User: What chemical problem does this site pose for a binder? The target is a DUF2344 domain-containing protein from unclassified Candidatus Omnitrophota, possibly just one domain of it, and the binder is a nanobody.

Target sequence: MKLEVVFCKKGRLRYISHLDIVRLFQRAVRRSGVNVTLSQGFTPHYKIGFSNALKLGVESEGENSIFSIDGWIGQEEFKKRINEKLPEGVKIISCKKRF

Starting nanobody: QVQLVETGGGLVQTGGSLRLSCKASGRTSSVAVVGWFRQAPGKERDFVAKIVRSSGITTYADSVKGRFTISRDNASNMVYLLMNNLKPEDTAVYYCAADLFYYRFSNDEEDYNYWGQGTQVTVSS

Modelled complex:
Amino acid sequence: MKLEVVFCKKGRLRYISHLDIVRLFQRAVRRSGVNVTLSQGFTPHYKIGFSNALKLGVESEGENSIFSIDGWIGQEEFKKRINEKLPEGVKIISCKKRF
Amino acid sequence: QVQLVETGGGLVQTGGSLRLSCKASGRTSSVAVVGWFRQAPGKERDFVAKIVRSSGITTYADSVKGRFTISRDNASNMVYLLMNNLKPEDTAVYYCAADLFYYRFSNDEEDYNYWGQGTQVTVSS
């Protein structure tokens, strides 16, 4: 399954690089135990995709990503488990299943 | 949604050059990444290169690094693959691919939802 996620950045983390945000989510997923799909290759990574910002209907306070999940997890459970492992200043604010 | 059309394939001698073009149409403003894949006869489709539309950051397969250059022109919705110093092992059907999300550490074909029909590149001895 795939989950479309909106997250926000606040405080000093508003200005961290995109690569640092990617690494932050990779660590949070690992620590959460959520079965996010791994990429192929010798050094696999969790499949976390990022969009260009500013989709119609998404406010500028949020950034869009997509998580590929092996199996099934509830949207609120996913949000809770990942948010518990994110540092102060980064938070998933919404999560919906992408069909 | 997003349609992709490749052009520029053909026959070229070893050591030669070709430039492939990929024109995107439809909801192109939502495209985050454009990539090139290739499939040789009897083989799986392999990653060649990708470019992040907004930043221009590029990634290359090791087998083409230093010989191939991916570039973009966002105003014309074009992505190019300049292939220099071509070798017989570069012979394949080349596919343009695009997606609304880019994956920093993944070059898997499953990451891409939109595909062109492919263009044949043949490199003779």

Expert: The binder has to fit strand, helix and loop surfaces at once, covering nonpolar groups while satisfying polar ones. Its CDR3 loop starts out lying along the target's strand around Phe50, reaching the helix residues Leu19 and Val22, and pairing acidic side chains with the target's Lys47. Numbering runs sequentially along each chain, without an antibody scheme.

Every structure and outcome here is computed, and none is measured. Each step mutates the baseline, meaning the best design so far.

User: True or false: compared with the starting design, F101Y changes binding very little.

Expert: False; predicted binding improves, and Tyr101 enters the baseline. Like phenylalanine, it rests against the target's Gly49, Phe50, Ser51, Ser65 and Ile66. Elsewhere, the binder's Glu110 gains a hydrogen bond to the target's Gln40. The unchanged contacts at 101 do not explain the gain.

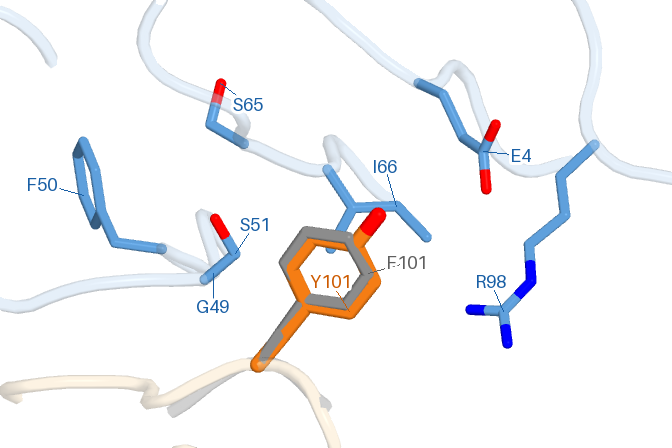
F101Y near the target's Gly49, Phe50, Ser51 and Ile66, with the old side chain gray, the new one orange and target residues blue. Each close-up shows one of several predicted models, with close polar atoms joined by dashes; the description keeps to bonds found in a majority of the models.

User: Consider E110L. Does it raise, lower or preserve binding?

Expert: It lowers predicted binding sharply, so Glu110 stays. Glutamate hydrogen-bonds to the target's Gln40 and forms a salt bridge with Lys47, whereas leucine finds no lasting contact. The binder's Asp108 also loses Gln40, and its Phe105 trades contact with the target's Leu19 for a backbone hydrogen bond to Ser39. Removing the carboxylate probably unsettles this part of CDR3.

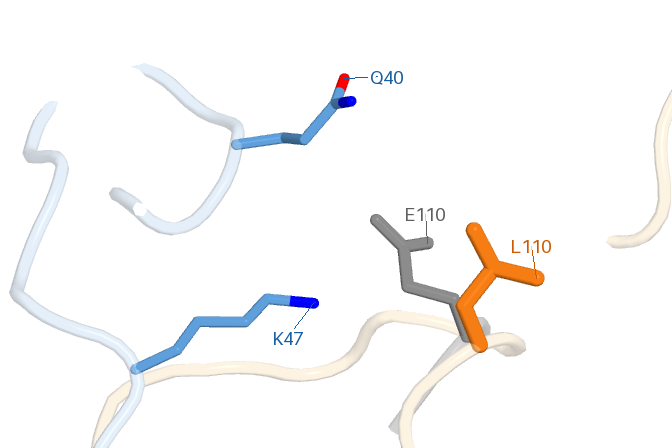
E110L beside the target's Gln40 and Lys47.

User: What would you anticipate from L100H?

Expert: Essentially no predicted change, and Leu100 stays. Both side chains only graze the target's Phe50 and Ser51, so their differing polarity probably matters little.

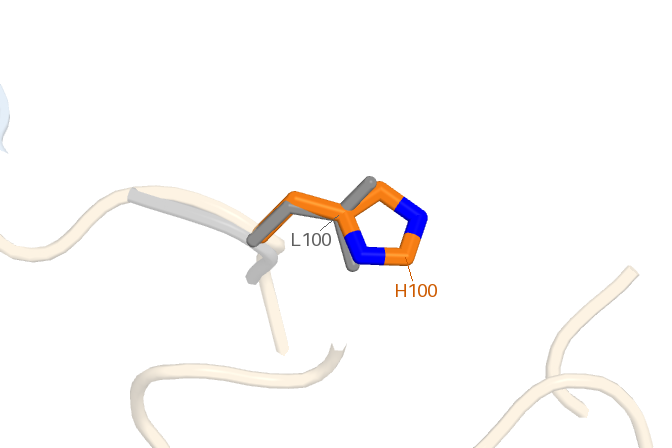
L100H, with no target residue close enough to be drawn.

User: Does Y101R reduce affinity?

Expert: Yes, predicted affinity falls steeply, and Tyr101 remains. Tyrosine covers the target's strand surface around Gly49 and Ile66, but with arginine no reliable binding pose emerges. A flexible, charged chain may be a poor substitute for a flat ring here, though there are no dependable new contacts to confirm that.

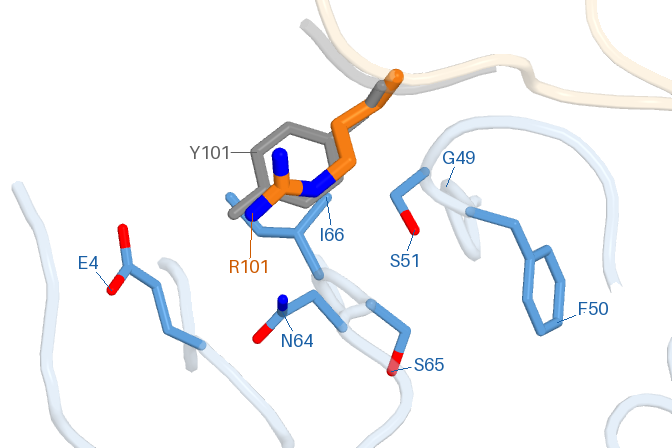
Y101R near the target's Glu4, Gly49, Phe50 and Ile66.

User: Does Y102F tend to improve or spoil binding?

Expert: It is predicted to improve it, and Phe102 joins the baseline. Tyr102 offers a backbone-to-backbone hydrogen bond with the target's Phe50. Phenylalanine keeps that bond and nestles against His18, Phe50, Ser51, Asn52 and Ala53, plausibly because the ring fits more closely without its hydroxyl.

The binder's Ser54 also gains contact with the target's Asn52 and a hydrogen bond to the Ala53 backbone, while the binder's Tyr103 loses touch with the target's Ile66.

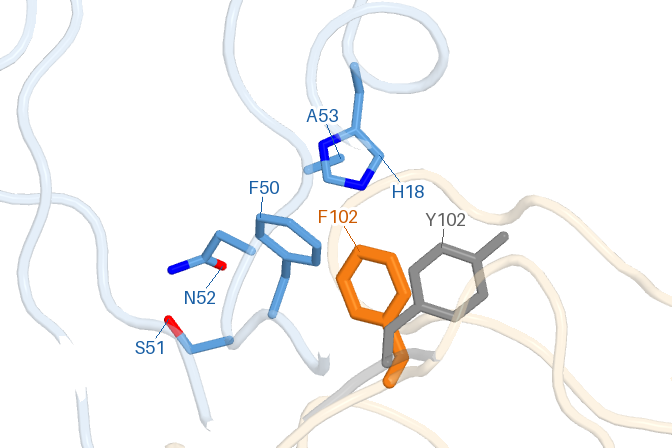
Y102F among the target's His18, Phe50, Ser51, Asn52 and Ala53.

User: Is F105T likely to be harmful?

Expert: Yes, the predicted loss is large, so Phe105 stays. Its ring spans the target's Leu19, Val22, Gln26 and His45. Threonine retains only His45, adding a hydrogen bond from its backbone to Ser39, and the binder's Arg104 shifts from the target's Leu19 toward His18. Threonine seems too small to cover this partly hydrophobic helix face.

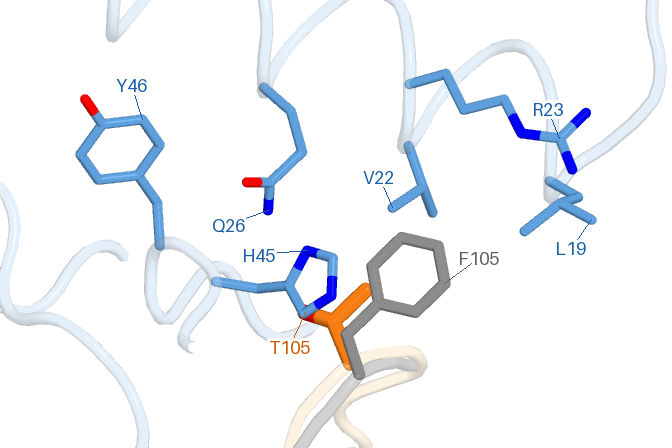
F105T near the target's Leu19, Val22, Gln26 and His45.

User: True or false: S106F changes binding very little.

Expert: True, by prediction, and Ser106 stays. Serine just brushes the target's Ser39 and Lys47, while phenylalanine lies against both, plus His45 and Tyr46. However, the binder's Phe105 loses the target's Leu19, and its Asp108 loses Gln40. The gains and losses may cancel.

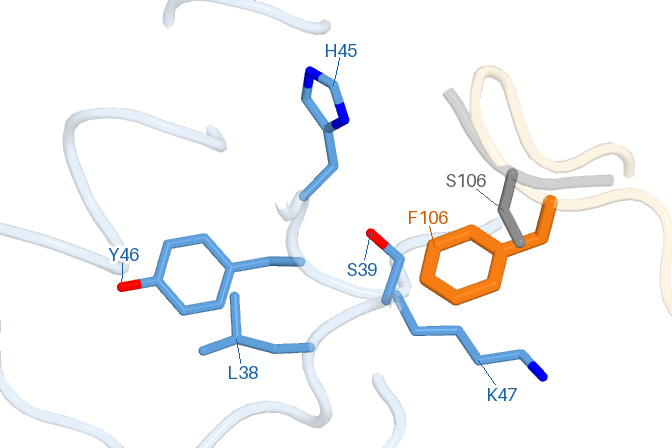
S106F beside the target's Ser39, His45, Tyr46 and Lys47.

User: Consider D108H. Is binding raised, lowered or preserved?

Expert: Predicted binding is lowered, so Asp108 remains. Aspartate touches the target's Gln40 and Lys47, hydrogen-bonding to the backbone of the first and forming a salt bridge with the second. Histidine merely leans on Gln40. Being mostly neutral, it presumably cannot replace the charge pairing.

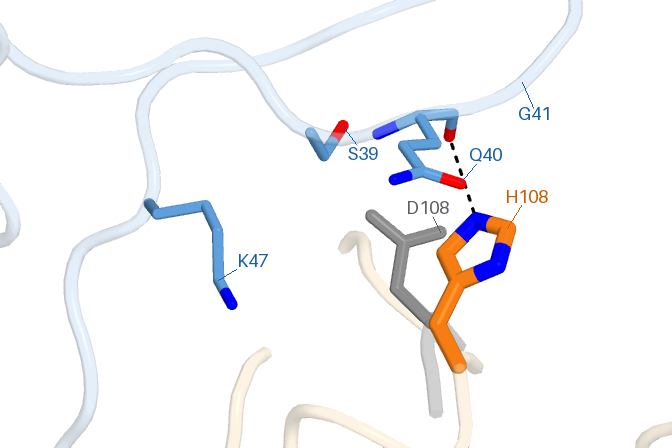
D108H near the target's Gln40 and Lys47.

User: If you tried Y101Q, what would you expect?

Expert: A large predicted decline, so Tyr101 is kept. In place of tyrosine's broad contact with the target's strands, glutamine yields no trustworthy pose. Since neutral glutamine and charged arginine both fare badly, while phenylalanine and tyrosine both sit on this surface, the aromatic ring is probably what matters.

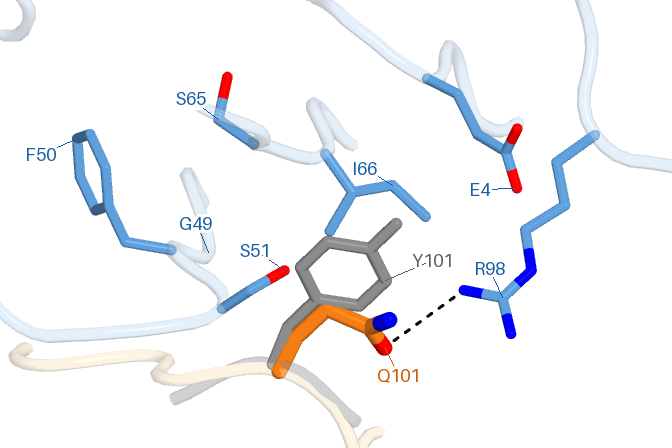
Y101Q near the target's Gly49, Phe50, Ser51 and Ile66.

User: Does A32P, in CDR1, reduce affinity?

Expert: Yes, computed affinity drops greatly, and Ala32 stays. Alanine touches the target's Ser51, whereas proline meets Asn52 instead. The binder's Ser54 loses the target's Asn52 and Ala53, and its Phe102 loses His18, although Tyr103 regains Ile66. Proline restricts the backbone and lacks an amide hydrogen, which may displace the neighboring loops.

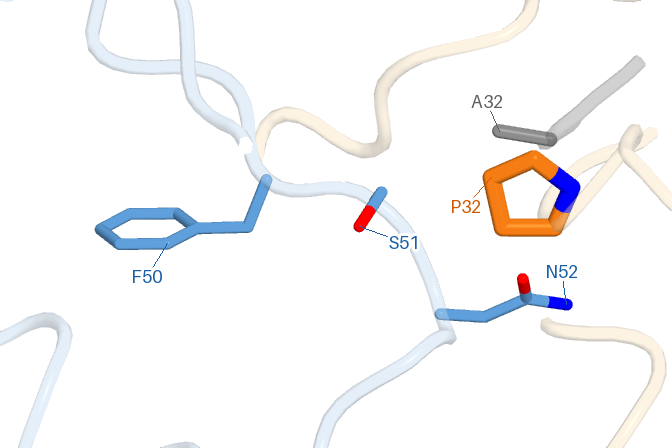
A32P beside the target's Phe50, Ser51 and Asn52.

User: Would F102W improve or spoil binding?

Expert: It is predicted to weaken it, so Phe102 remains. Tryptophan keeps the backbone bond and contact with the target's Phe50 but gives up His18, Ser51, Asn52 and Ala53. The binder's Ser54 also loses its bond to the target's Ala53, and its Phe105 loses Leu19. With tyrosine also trailing phenylalanine, this space seems to disfavor anything bulkier than a plain phenyl ring.

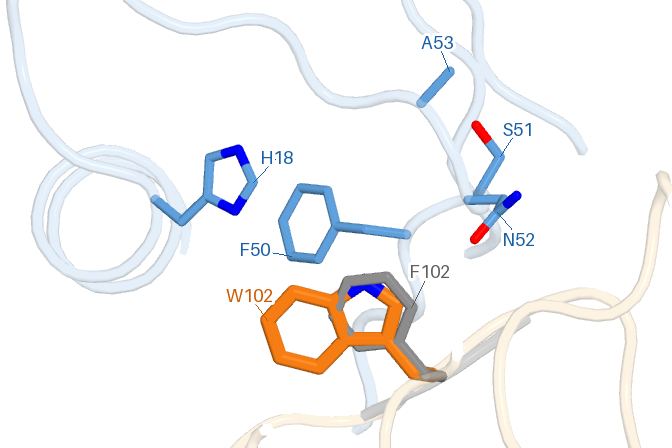
F102W among the target's His18, Phe50, Ser51, Asn52 and Ala53.

User: Is Y103T likely to harm binding?

Expert: Yes, predicted binding suffers badly, and Tyr103 stays. Tyrosine lies along the target's Lys47, Ile48 and Gly49, while the threonine variant cannot be placed with confidence. A short, branched side chain may leave too much of this stretch uncovered.

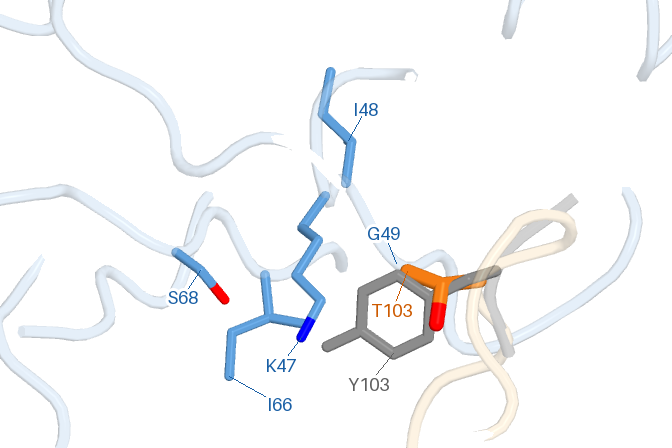
Y103T near the target's Lys47, Ile48 and Gly49.

User: True or false: Y103E changes binding very little.

Expert: False; predicted binding deteriorates, though less than with threonine, and Tyr103 is retained. Glutamate still touches the target's Lys47 and Ile48, and it hydrogen-bonds to the backbone of Ile48 and Gly49. Those bonds apparently cannot repay the loss of the ring and the cost of drawing a charge out of water.

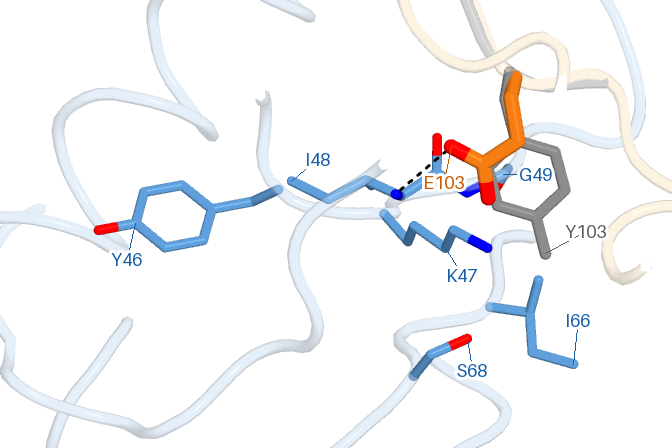
Y103E beside the target's Lys47, Ile48 and Gly49.

User: Consider F105W. Does it raise, lower or preserve binding?

Expert: It preserves predicted binding, so the baseline keeps Phe105. Tryptophan covers the same target residues, Leu19, Val22, Gln26 and His45, and adds a hydrogen bond from its backbone to Ser39. Threonine makes that bond too, so broad coverage seems the more important feature.

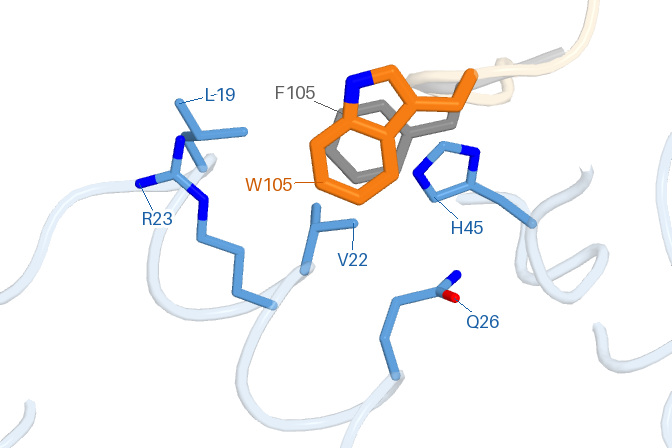
F105W near the target's Leu19, Val22, Gln26 and His45.

User: What would you anticipate from S55I, in CDR2?

Expert: Essentially no change in modelled binding, and Ser55 stays. Serine hardly reaches the target's Ala53, while isoleucine rests against it. That small nonpolar contact is probably too peripheral to matter.

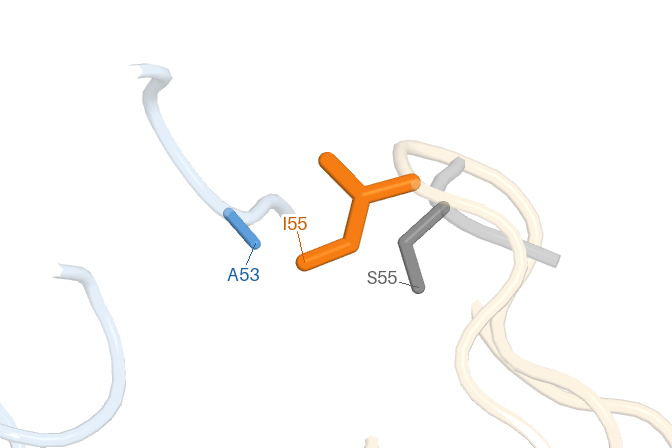
S55I beside the target's Ala53.

User: Does R104D reduce affinity?

Expert: No, predicted affinity increases, and Asp104 enters the baseline. Arginine lies against the target's Leu19 and Val22. Aspartate keeps both and also meets His18, forming a hydrogen bond with it. The binder's Arg53 gains a hydrogen bond to the target's Asn52 as well. A short carboxylate plausibly suits the histidine better than a long cation does, although either new bond could contribute.

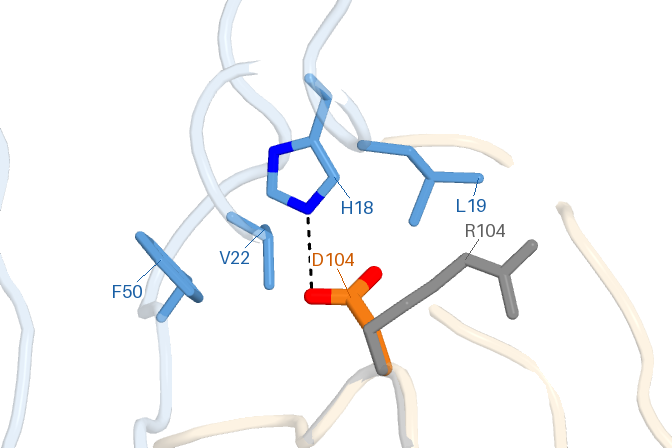
R104D near the target's His18, Leu19 and Val22.

User: Which design comes out best overall?

Expert: The one carrying F101Y+Y102F+R104D. Its predicted binding is far better than that of the start, and its interface is modelled with confidence.

Final nanobody: QVQLVETGGGLVQTGGSLRLSCKASGRTSSVAVVGWFRQAPGKERDFVAKIVRSSGITTYADSVKGRFTISRDNASNMVYLLMNNLKPEDTAVYYCAADLYFYDFSNDEEDYNYWGQGTQVTVSS

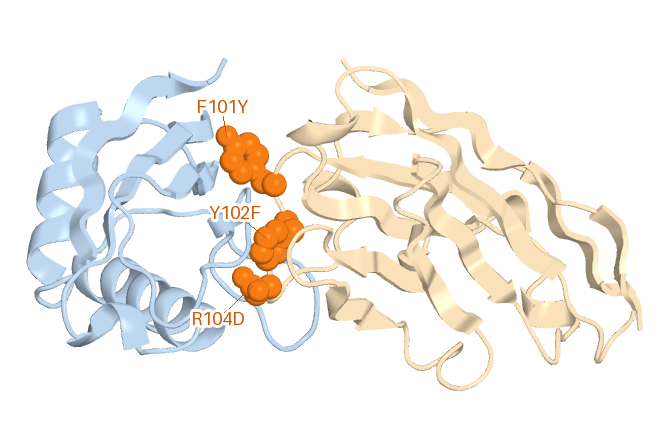
The whole final complex, with the target pale blue, the binder pale orange and side chains that differ from the start as orange spheres.

User: So what does this target want from a binder?

Expert: The predictions favor a run of CDR3 aromatics, each suited to its own patch. Across the target's strands, they favor Tyr101 over Gly49 to Ser51 and Ile66, and Tyr103 along Lys47 to Gly49. The binder's position 102 does best with phenylalanine, which fits between the target's His18 and Ala53 while its backbone bonds to Phe50. Position 105 takes phenylalanine or tryptophan against the target's Leu19, Val22, Gln26 and His45.

Around those rings, they favor acidic binder residues: Asp104 by the target's His18, and Asp108 toward Gln40 and Lys47. Glu110 is worth keeping too, although its contacts are not evident in the final model. The binder's Asp111, never varied, also pairs with Lys47, while its Arg53 and Ser54 hold the target's Asn52 and Ala53.

They argue against replacing the rings at 101, 103 or 105 with nonaromatic polar side chains, enlarging Phe102, removing the acids at 108 or 110, or putting proline at 32. The mutations tried at 55, 100 and 106 bring no predicted gain, even where they add contact.